The target is molybdopterin-guanine dinucleotide biosynthesis protein B from an Elusimicrobiota bacterium.

Target sequence: MRTARAAAKTPVLSIIGRSGSGKTALLVRLVRRLSRKGWRIGTIKHCRHGFEADRPGKDSFRHFQAGASASMAVSPKMLAVVRRLKCPLSLASVVKEHLPGMDLVLAEGFKRERFPRIEVWRRAVGEAPVTAPGDARLVALVTDRPLPGYRQPQFHPSRVQDIVEFIEEEFL

Starting nanobody binder, numbered sequentially along the chain: EVQLVESGGGQVETGGSLRLSCQASGSTSRILSQAWFRQRPGKEREFVATIRVGSGAETYGSSVKGRFTISRDNAKSTVYLQMNSLKPEDTAVYYCYALLKNGESWGQGTQVTVSS

Here is the predicted structure of the unmutated complex.
């Protein structure tokens, strides 16, 4: 029996959108505003095509490139970790294992994961939103034009304070 | 750790009514919204109705708007689906759903059969 009373799980909100929709720009503004208000914000980006680990100190990058299964760079105020994975991690497991102590985690992407999401959409993208109108995961849209068929709240991307207040009310 | 238990399914004649219930238990303070989905024979699961906790805002699928009503008893963390003017095409397994701040939860489903 898999029973242990887990600590309250950190809220996770995905920011979804097609390429060019402005989801990264929105996420950065949200992090800035929420952090300035004192919230501890974690972030995760879904890199579908891989990524090169940054170089959080050239020595630790060399350790990793030499074959270390994990390497760390640590300073009095910062920690960077690079770890090789044997299999993909779920969003839930990454949050639990690597982002403890956050008030909210904002995830960029992870469109197949089953968490609440905000979709960012711009008319210039020229395609329908990733999230269908009836998808229960969708809690709001951030759009430069009203989208018919969606009943969720819709915010203009310039109204960042309204979006922050929505997030505080619903998640915080 | 939210568990959802549906009840109220059954068989009814065309034009009849049924009321489904879904009680949530566990960490219910984490629920953002509760909803009903259905899966008709040979079809994919489809959205029926949702209600947002707090504001009480309701949204309906086009095929059920005007006939179905979702409501929530906040004290009991229980959502209801009042289904009126039922049609044979409403025959489906109806699933309760909760969107959580950190995920989602599904019920096991309850069968609704509308006979002609």
């Amino acid at each position: 029996m898999r029973t242990a009373r887990a600590a309250a799980k950190t809220p996770v909100l995905s920011i979804i959108g097609r390429s060019g929709s402005g989801k990264t720009a929105l996420l950065v503004r949200l992090v800035r505003r929420l952090s300035r208000k004192g919230w501890r914000i974690g972030t995760i980006k879904h890199c579908r095509h891989g990524f090169e680990a940054d170089r959080p100190g050239k020595d630790s990058f060399r350790h990793f490139q030499a074959g270390a299964s994990a390497s760390m760079a640590v300073s009095p105020k910062m920690l960077a970790v690079v770890r090789r994975l044997k299999c993909p991690l779920s969003l839930a497991s990454v949050v639990k294992e690597h982002l403890p102590g956050m008030d909210l985690v904002l995830a960029e992407g992870f469109k197949r994961e089953r968490f609440p999401r905000i979709e960012v959409w711009r008319r210039a993208v020229g395609e329908a939103p990733v999230t269908a109108p009836g998808d229960a995961r969708l809690v709001a849209l951030v759009t430069d034009r009203p989208l018919p068929g969606y009943r969720q709240p819709q915010f203009h991307p310039s109204r960042v304070q309204d979006i922050v207040e929505f997030i505080e009310e619903e998640f915080l | 750790e939210v568990q959802l238990v549906e009840s109220g399914g059954g068989q009814v004649e065309t034009g009849g009514s049924l009321r489904l219930s879904c009680q949530a238990s566990g960490s219910t303070s984490r629920i953002l919204s509760q909803a009903w989905f259905r899966q008709r024979p040979g079809k994919e699961r489809e959205f029926v109705a949702t209600i947002r906790v707090g504001s009480g805002a309701e949204t309906y699928g086009s095929s059920v708007k005007g006939r179905f009503t979702i409501s929530r008893d906040n004290a009991k963390s229980t959502v209801y689906l009042q289904m009126n003017s039922l049609k044979p095409e409403d025959t489906a397994v109806y699933y309760c759903y909760a969107l959580l701040k950190n995920g989602e939860s599904w019920g096991q489903g309850t069968q609704v059969t509308v006979s002609s």

All structures and binding outcomes here are computed predictions, not measurements.

Round 1. Is the binder's N102T+G103W variant predicted to bind worse than the starting design?

Prediction: Yes, far worse. T102 keeps N102's contact with target K9, and W103 rests against target K9, R114 and F115, but binder L32 loses target E170. The added contacts bring no net benefit, perhaps because the CDR3 loop needs glycine's flexibility. The starting design remains the current lead.

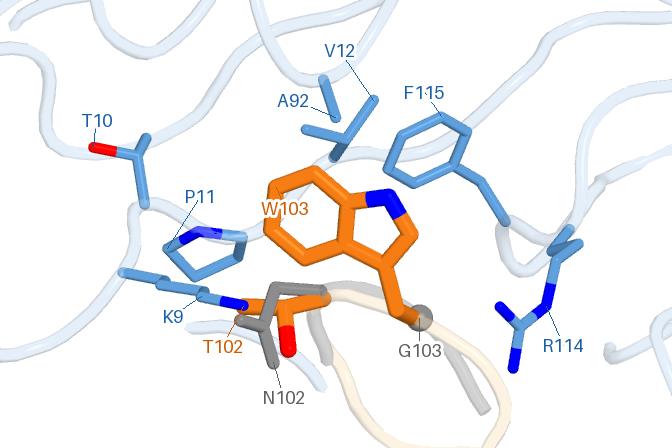
N102T+G103W near target K9, R114 and F115, with old side chains gray, new ones orange and target residues blue. The close-ups each come from a single predicted structure, whose polar contacts are dashed; the text counts only contacts that most of the models share.

Round 2. Can the L32R+K101L+E104N variant out-bind the current lead in the model?

Prediction: No, it falls far short, with no reliable placement on the target. In the lead, L32 touches target P116, E170 and F171, K101 touches target P11 and F171, and E104 forms a salt bridge with target R114. Adding charge beside nonpolar rings and removing that bridge could both hurt.

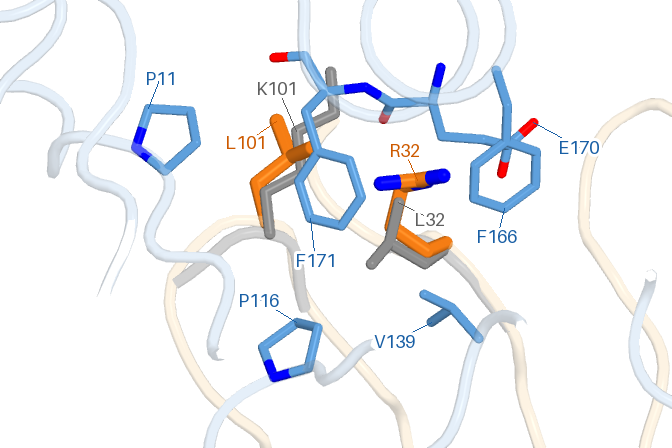
L32R+K101L overlaid on the earlier pose, near target P11, P116 and F171.

Round 3. What does L32I+L99M+N102Y do to predicted target engagement?

Prediction: It probably weakens it. I32 trades target E170 for V139, M99 adds target F115, and Y102 stays on target K9. Binder F37 and T59 lose target A136 and R151 respectively, suggesting that reshaping the centre disturbs the fit elsewhere.

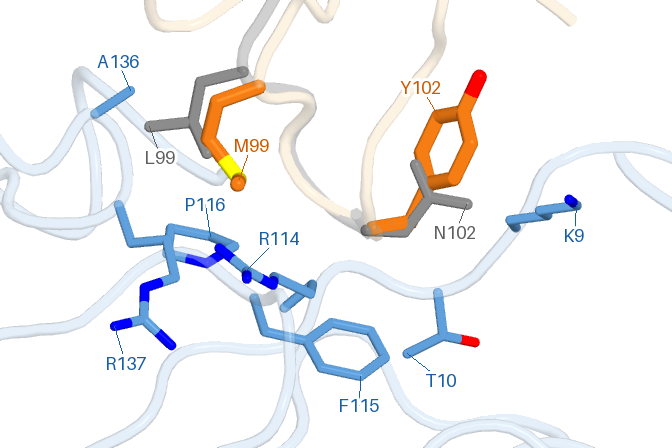
L99M+N102Y near target K9, F115, P116 and R137.

Round 4. Is L32Y+Y97F+L100M favourable or unfavourable for modelled binding?

Prediction: Strongly unfavourable. Y32 gains target V139 but gives up P116, while F97 keeps target A136 and M100, like leucine, only grazes target P116. The bulkier residue 32 is a plausible cause, though it is not tested alone.

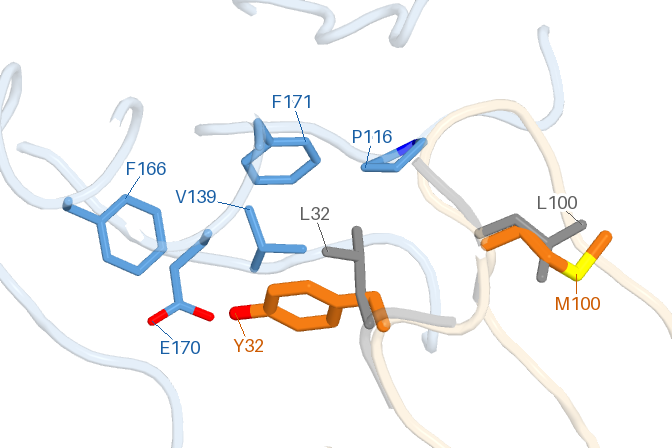
L32Y+L100M near target P116, V139 and F171.

Round 5. Is T59D+G103Q neutral as far as predicted binding goes?

Prediction: No, it is very detrimental. The lead's T59 lies against target R151, and its G103 skims target R114, F115 and P116. Aspartate might seem a natural partner for arginine, but no dependable complex emerges. Losing the glycine may again matter.

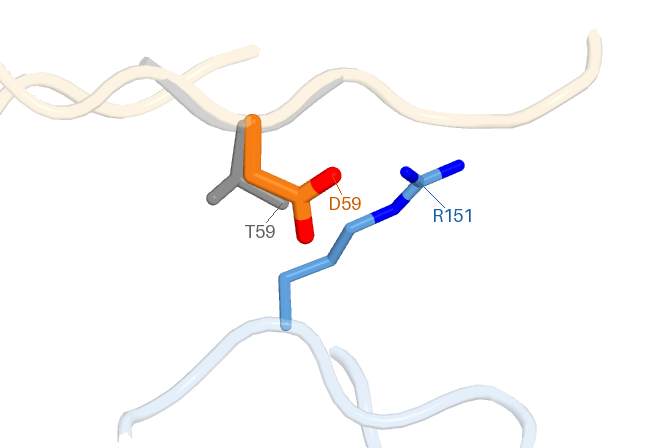
T59D overlaid on the earlier pose, beside target R151.

Round 6. Is the S55T+N102Y+E104D variant expected to bind worse than the current lead?

Prediction: No, it is better, and all three substitutions carry forward. Residue 55 still has no stable contact, Y102 keeps target K9, and the shorter D104 preserves the salt bridge to target R114. These unchanged partners do not explain the gain.

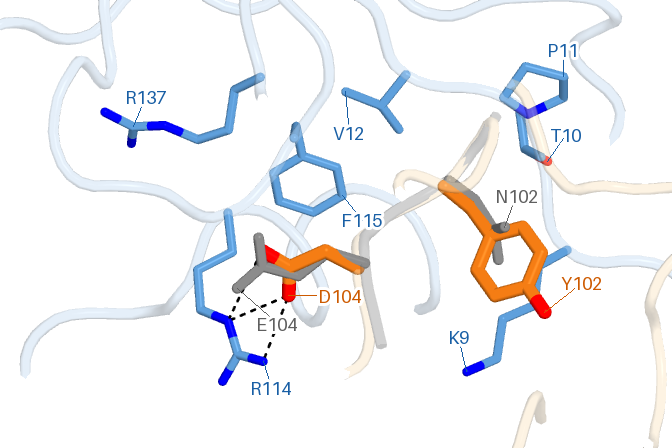
N102Y+E104D near target K9 and R114.

Round 7. Can S33A+R52L+L99Y beat the current lead's predicted binding?

Prediction: No, it falls far short, and its position on the target is uncertain. The lead's S33 only brushes target A136. R52L removes the charge that pairs with target E170, and tyrosine may be too large where L99 meets target P116 and R137.

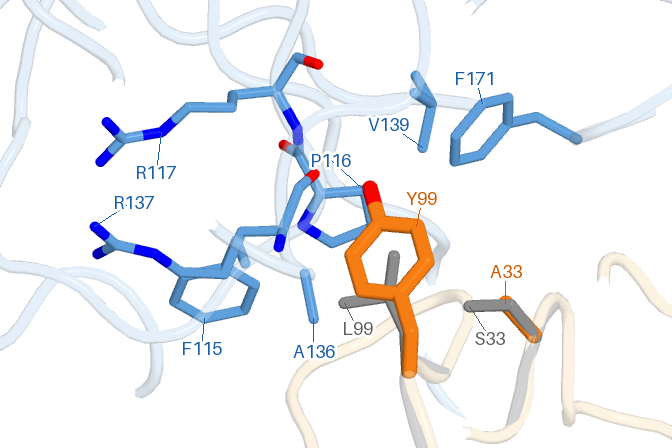
S33A+L99Y overlaid on the earlier pose, near target P116, A136 and R137.

Round 8. What is the expected consequence of R52I+G103E for target engagement?

Prediction: Probably much weaker engagement, with no trustworthy bound arrangement. Isoleucine cannot keep R52's salt bridge to target E170, and glutamate adds bulk and charge where G103 lies near target R114, F115 and P116. Either could be responsible.

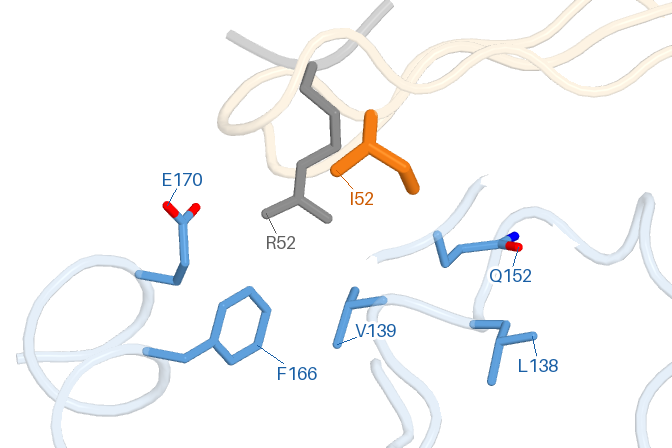
R52I near target V139, Q152 and E170.

Round 9. Is R30S+K101T+D104E favourable or unfavourable for predicted binding?

Prediction: Neither; it looks neutral, so the lead stays. S30 loses arginine's hydrogen bond to the backbone of target K9, while E104 still pairs with target R114. T101 retains target P11 and F171 and the backbone hydrogen bond with target V12, suggesting that lysine's charge is dispensable here.

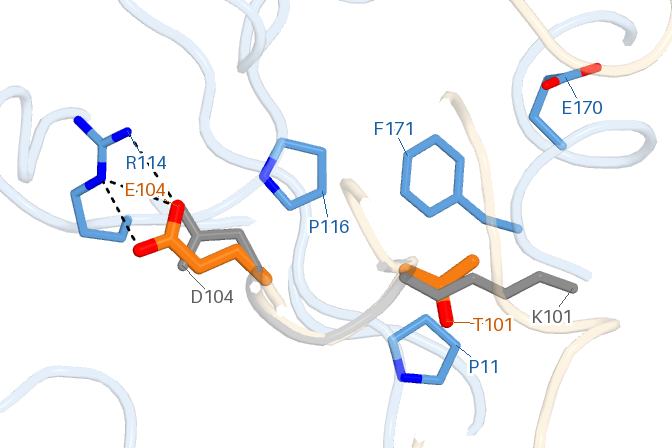
K101T+D104E near target P11, R114 and F171.

Round 10. Is Y102K+G103W+D104N neutral for modelled binding?

Prediction: No, it is highly detrimental, and no convincing complex forms. Lysine brings like charge to where Y102 meets target K9, asparagine cannot keep the salt bridge to target R114, and tryptophan replaces the flexible G103. All are plausible costs.

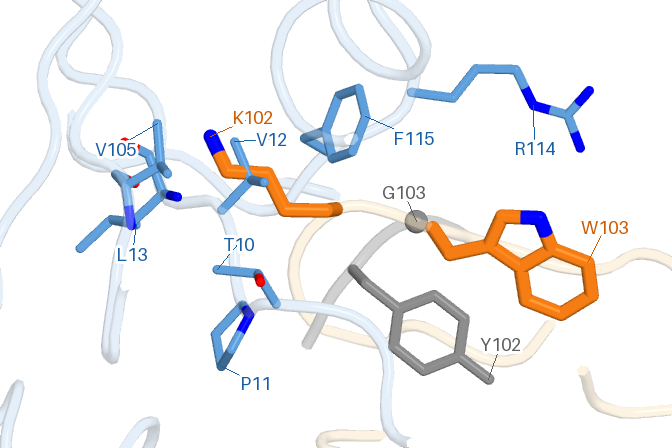
Y102K+G103W overlaid on the earlier pose, near target P11, R114 and F115.

Round 11. Is the S33A+L99I+K101I variant predicted to bind worse than the current lead?

Prediction: No, it is better and becomes the lead. A33 now sits against target A136, and I99 adds target F115 and A136 to leucine's partners, P116 and R137. I101 keeps lysine's contacts. Binder T50 and R52 gain hydrogen bonds to the target backbone, although binder R30, L32 and F37 lose target K9, E170 and A136 respectively. A closer nonpolar fit may explain the combined gain.

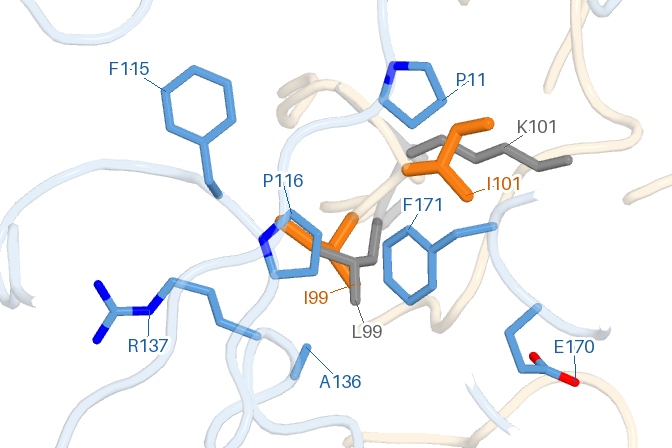
L99I+K101I near target P11, F115, P116, A136 and F171.

Round 12. Can the R30K+T59R+L100D variant out-bind the current lead in the model?

Prediction: No, it falls short. R59 keeps target G134 and reaches P133 and the G149 backbone, but binder T50 loses target G134 and A136. K30 drops arginine's hydrogen bond to the target E170 backbone, and D100 still hardly meets target P116. The losses may outweigh the additions.

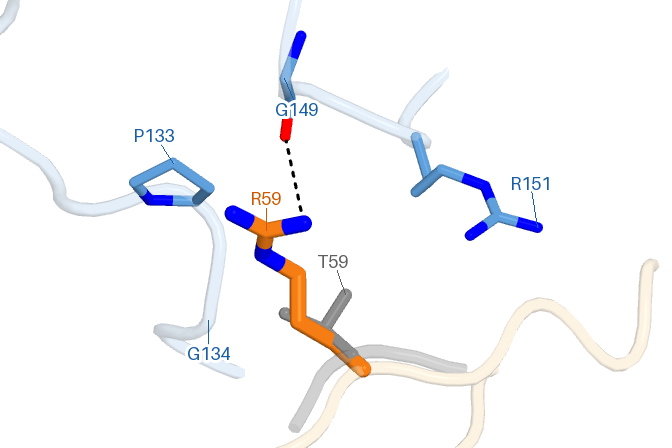
T59R near target P133, G134 and G149.

Round 13. How is R30E+A35V+I101Y expected to affect target engagement?

Prediction: It probably weakens it greatly, leaving no reliable placement. Glutamate could be repelled where R30 bonds to the backbone of the acidic target E170, and tyrosine may crowd I101's spot against target P11 and F171. Valine also enlarges a residue that just reaches target A136.

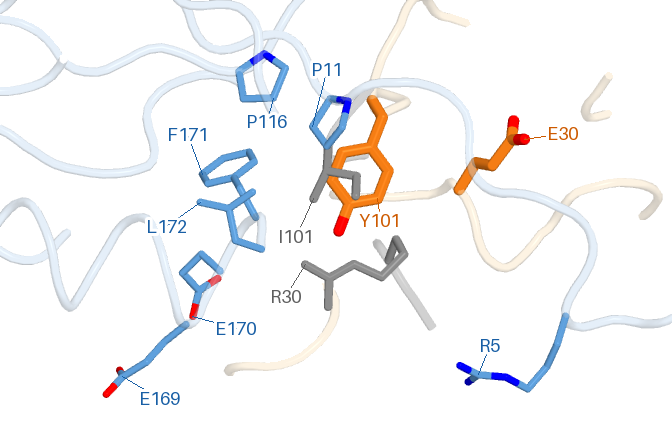
R30E+I101Y near target P11, E170 and F171.

Round 14. Is E58T+I99L+I101R favourable or unfavourable for computed binding?

Prediction: Strongly unfavourable. T58 loses a backbone hydrogen bond to target R151, L99 gives up target F115 and A136, and binder A33, T50 and A57 also shed contacts. R101 adds a hydrogen bond to the target F171 backbone, apparently too little compensation.

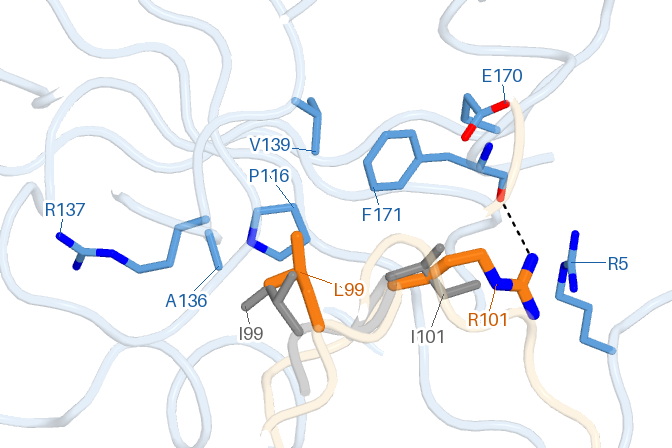
I99L+I101R near target P116, A136 and F171.

Round 15. Is T50K+I99L+I101E neutral for predicted binding?

Prediction: No, it is severely detrimental, and the new contacts cannot be trusted. Long, charged lysine may not fit where T50 meets target G134 and A136. Glutamate brings charge toward the nonpolar target P11 and F171, and L99 may again sacrifice isoleucine's broader contact.

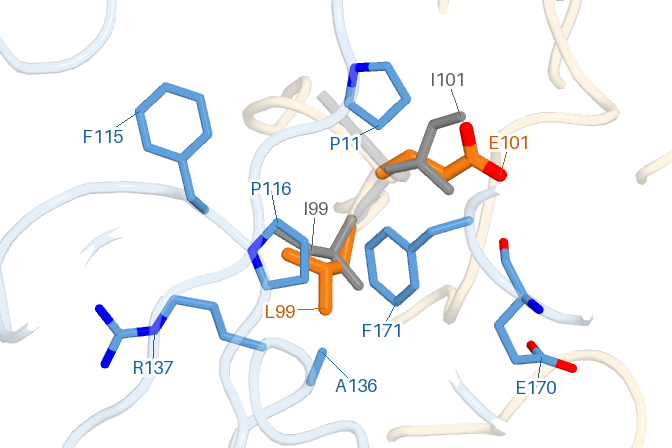
I99L+I101E overlaid on the earlier pose, near target P11, P116 and F171.

Round 16. Is the R52I+D104E variant expected to bind worse than the current lead?

Prediction: No, it is about equivalent, and is not kept. I52 loses arginine's hydrogen bonds to the backbone of target A136 and L138 but still touches target Q152. E104 maintains the salt bridge to target R114. Arginine therefore seems unnecessary at 52 in this lead.

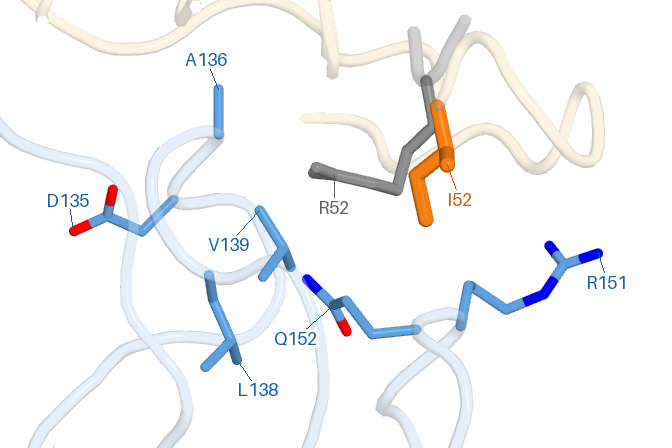
R52I near target A136, L138 and Q152.

Round 17. Can L32W+T59Y+I101L beat the current lead's modelled binding?

Prediction: No, it falls far short. W32 leaves target P116 and F171 for V139, F166 and E170. Y59 adds target P133, but L101 loses target P11, and binder R52 loses its bonds to the target backbone. A large ring at 32 may again displace useful packing.

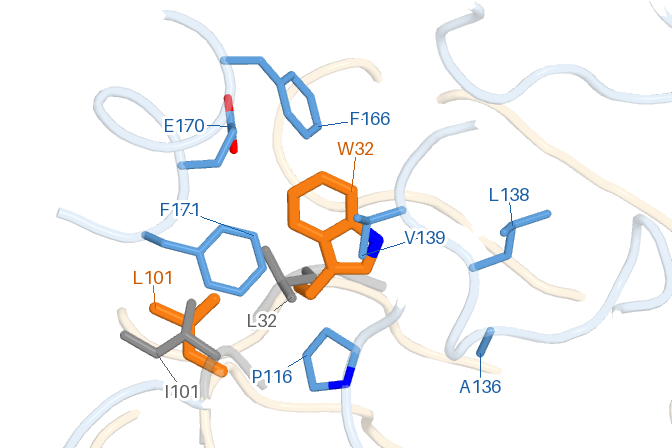
L32W+I101L near target P116, F166 and F171.

Round 18. What does R52I+L100T do to predicted target engagement?

Prediction: It probably strengthens it, and both substitutions are kept. I52 gives up arginine's hydrogen bonds and lies against target R151 as well as Q152. T100, like leucine, only grazes target P116. Elsewhere, binder E1 gains target K9 and binder Y102 gains target T10 and P11. Since R52I only ties when paired with D104E, L100T may contribute, but neither is isolated.

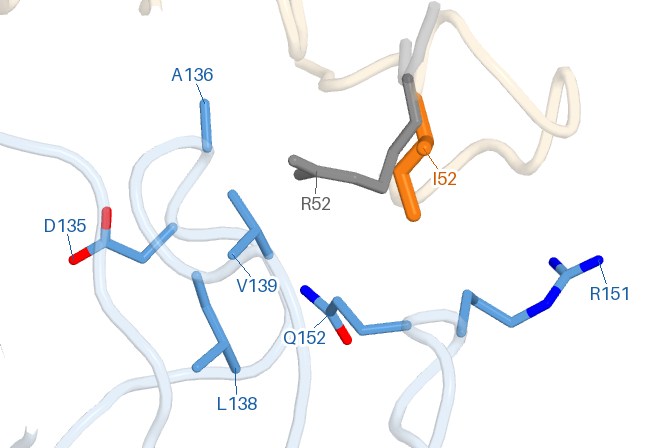
R52I near target L138, R151 and Q152.

The best design overall is the round 18 variant, predicted to bind far better than the start. It carries S33A+R52I+S55T+L99I+L100T+K101I+N102Y+E104D.

Final sequence: EVQLVESGGGQVETGGSLRLSCQASGSTSRILAQAWFRQRPGKEREFVATIIVGTGAETYGSSVKGRFTISRDNAKSTVYLQMNSLKPEDTAVYYCYAITIYGDSWGQGTQVTVSS

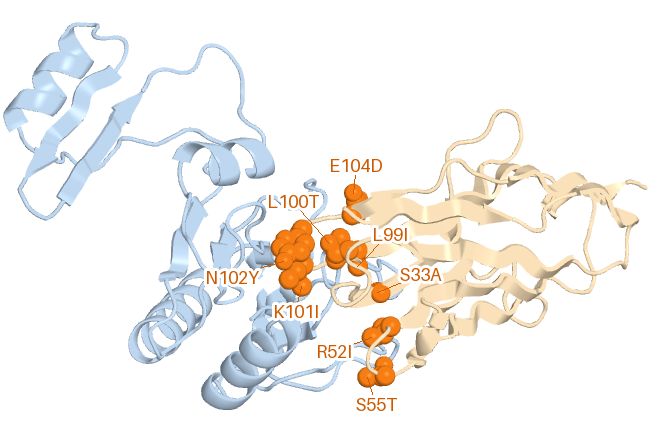
The whole final complex, with the target pale blue, the binder pale orange and side chains that differ from the start as orange spheres.

Against this target, the predictions favour a centre of modestly sized nonpolar side chains. Binder L32 covers target P116, V139 and F171, A33 meets target A136, and I99 spans target F115, P116, A136 and R137. Binder I101 rests on target P11 and F171 while its backbone bonds to target V12; threonine, similarly branched, also appears tolerated.

Around that centre, they favour an acidic residue at binder 104 for target R114, tyrosine at 102 along target K9 to P11, and threonine at 50 bonding to the target G134 backbone. Binder 52 accepts arginine or isoleucine beside target Q152.

The predictions disfavour variants with large rings or charge at binder 32, lysine at 50, uncharged asparagine at 104, or any tested replacement of G103 or T59. Each warning comes from combined substitutions, so individual blame remains an inference.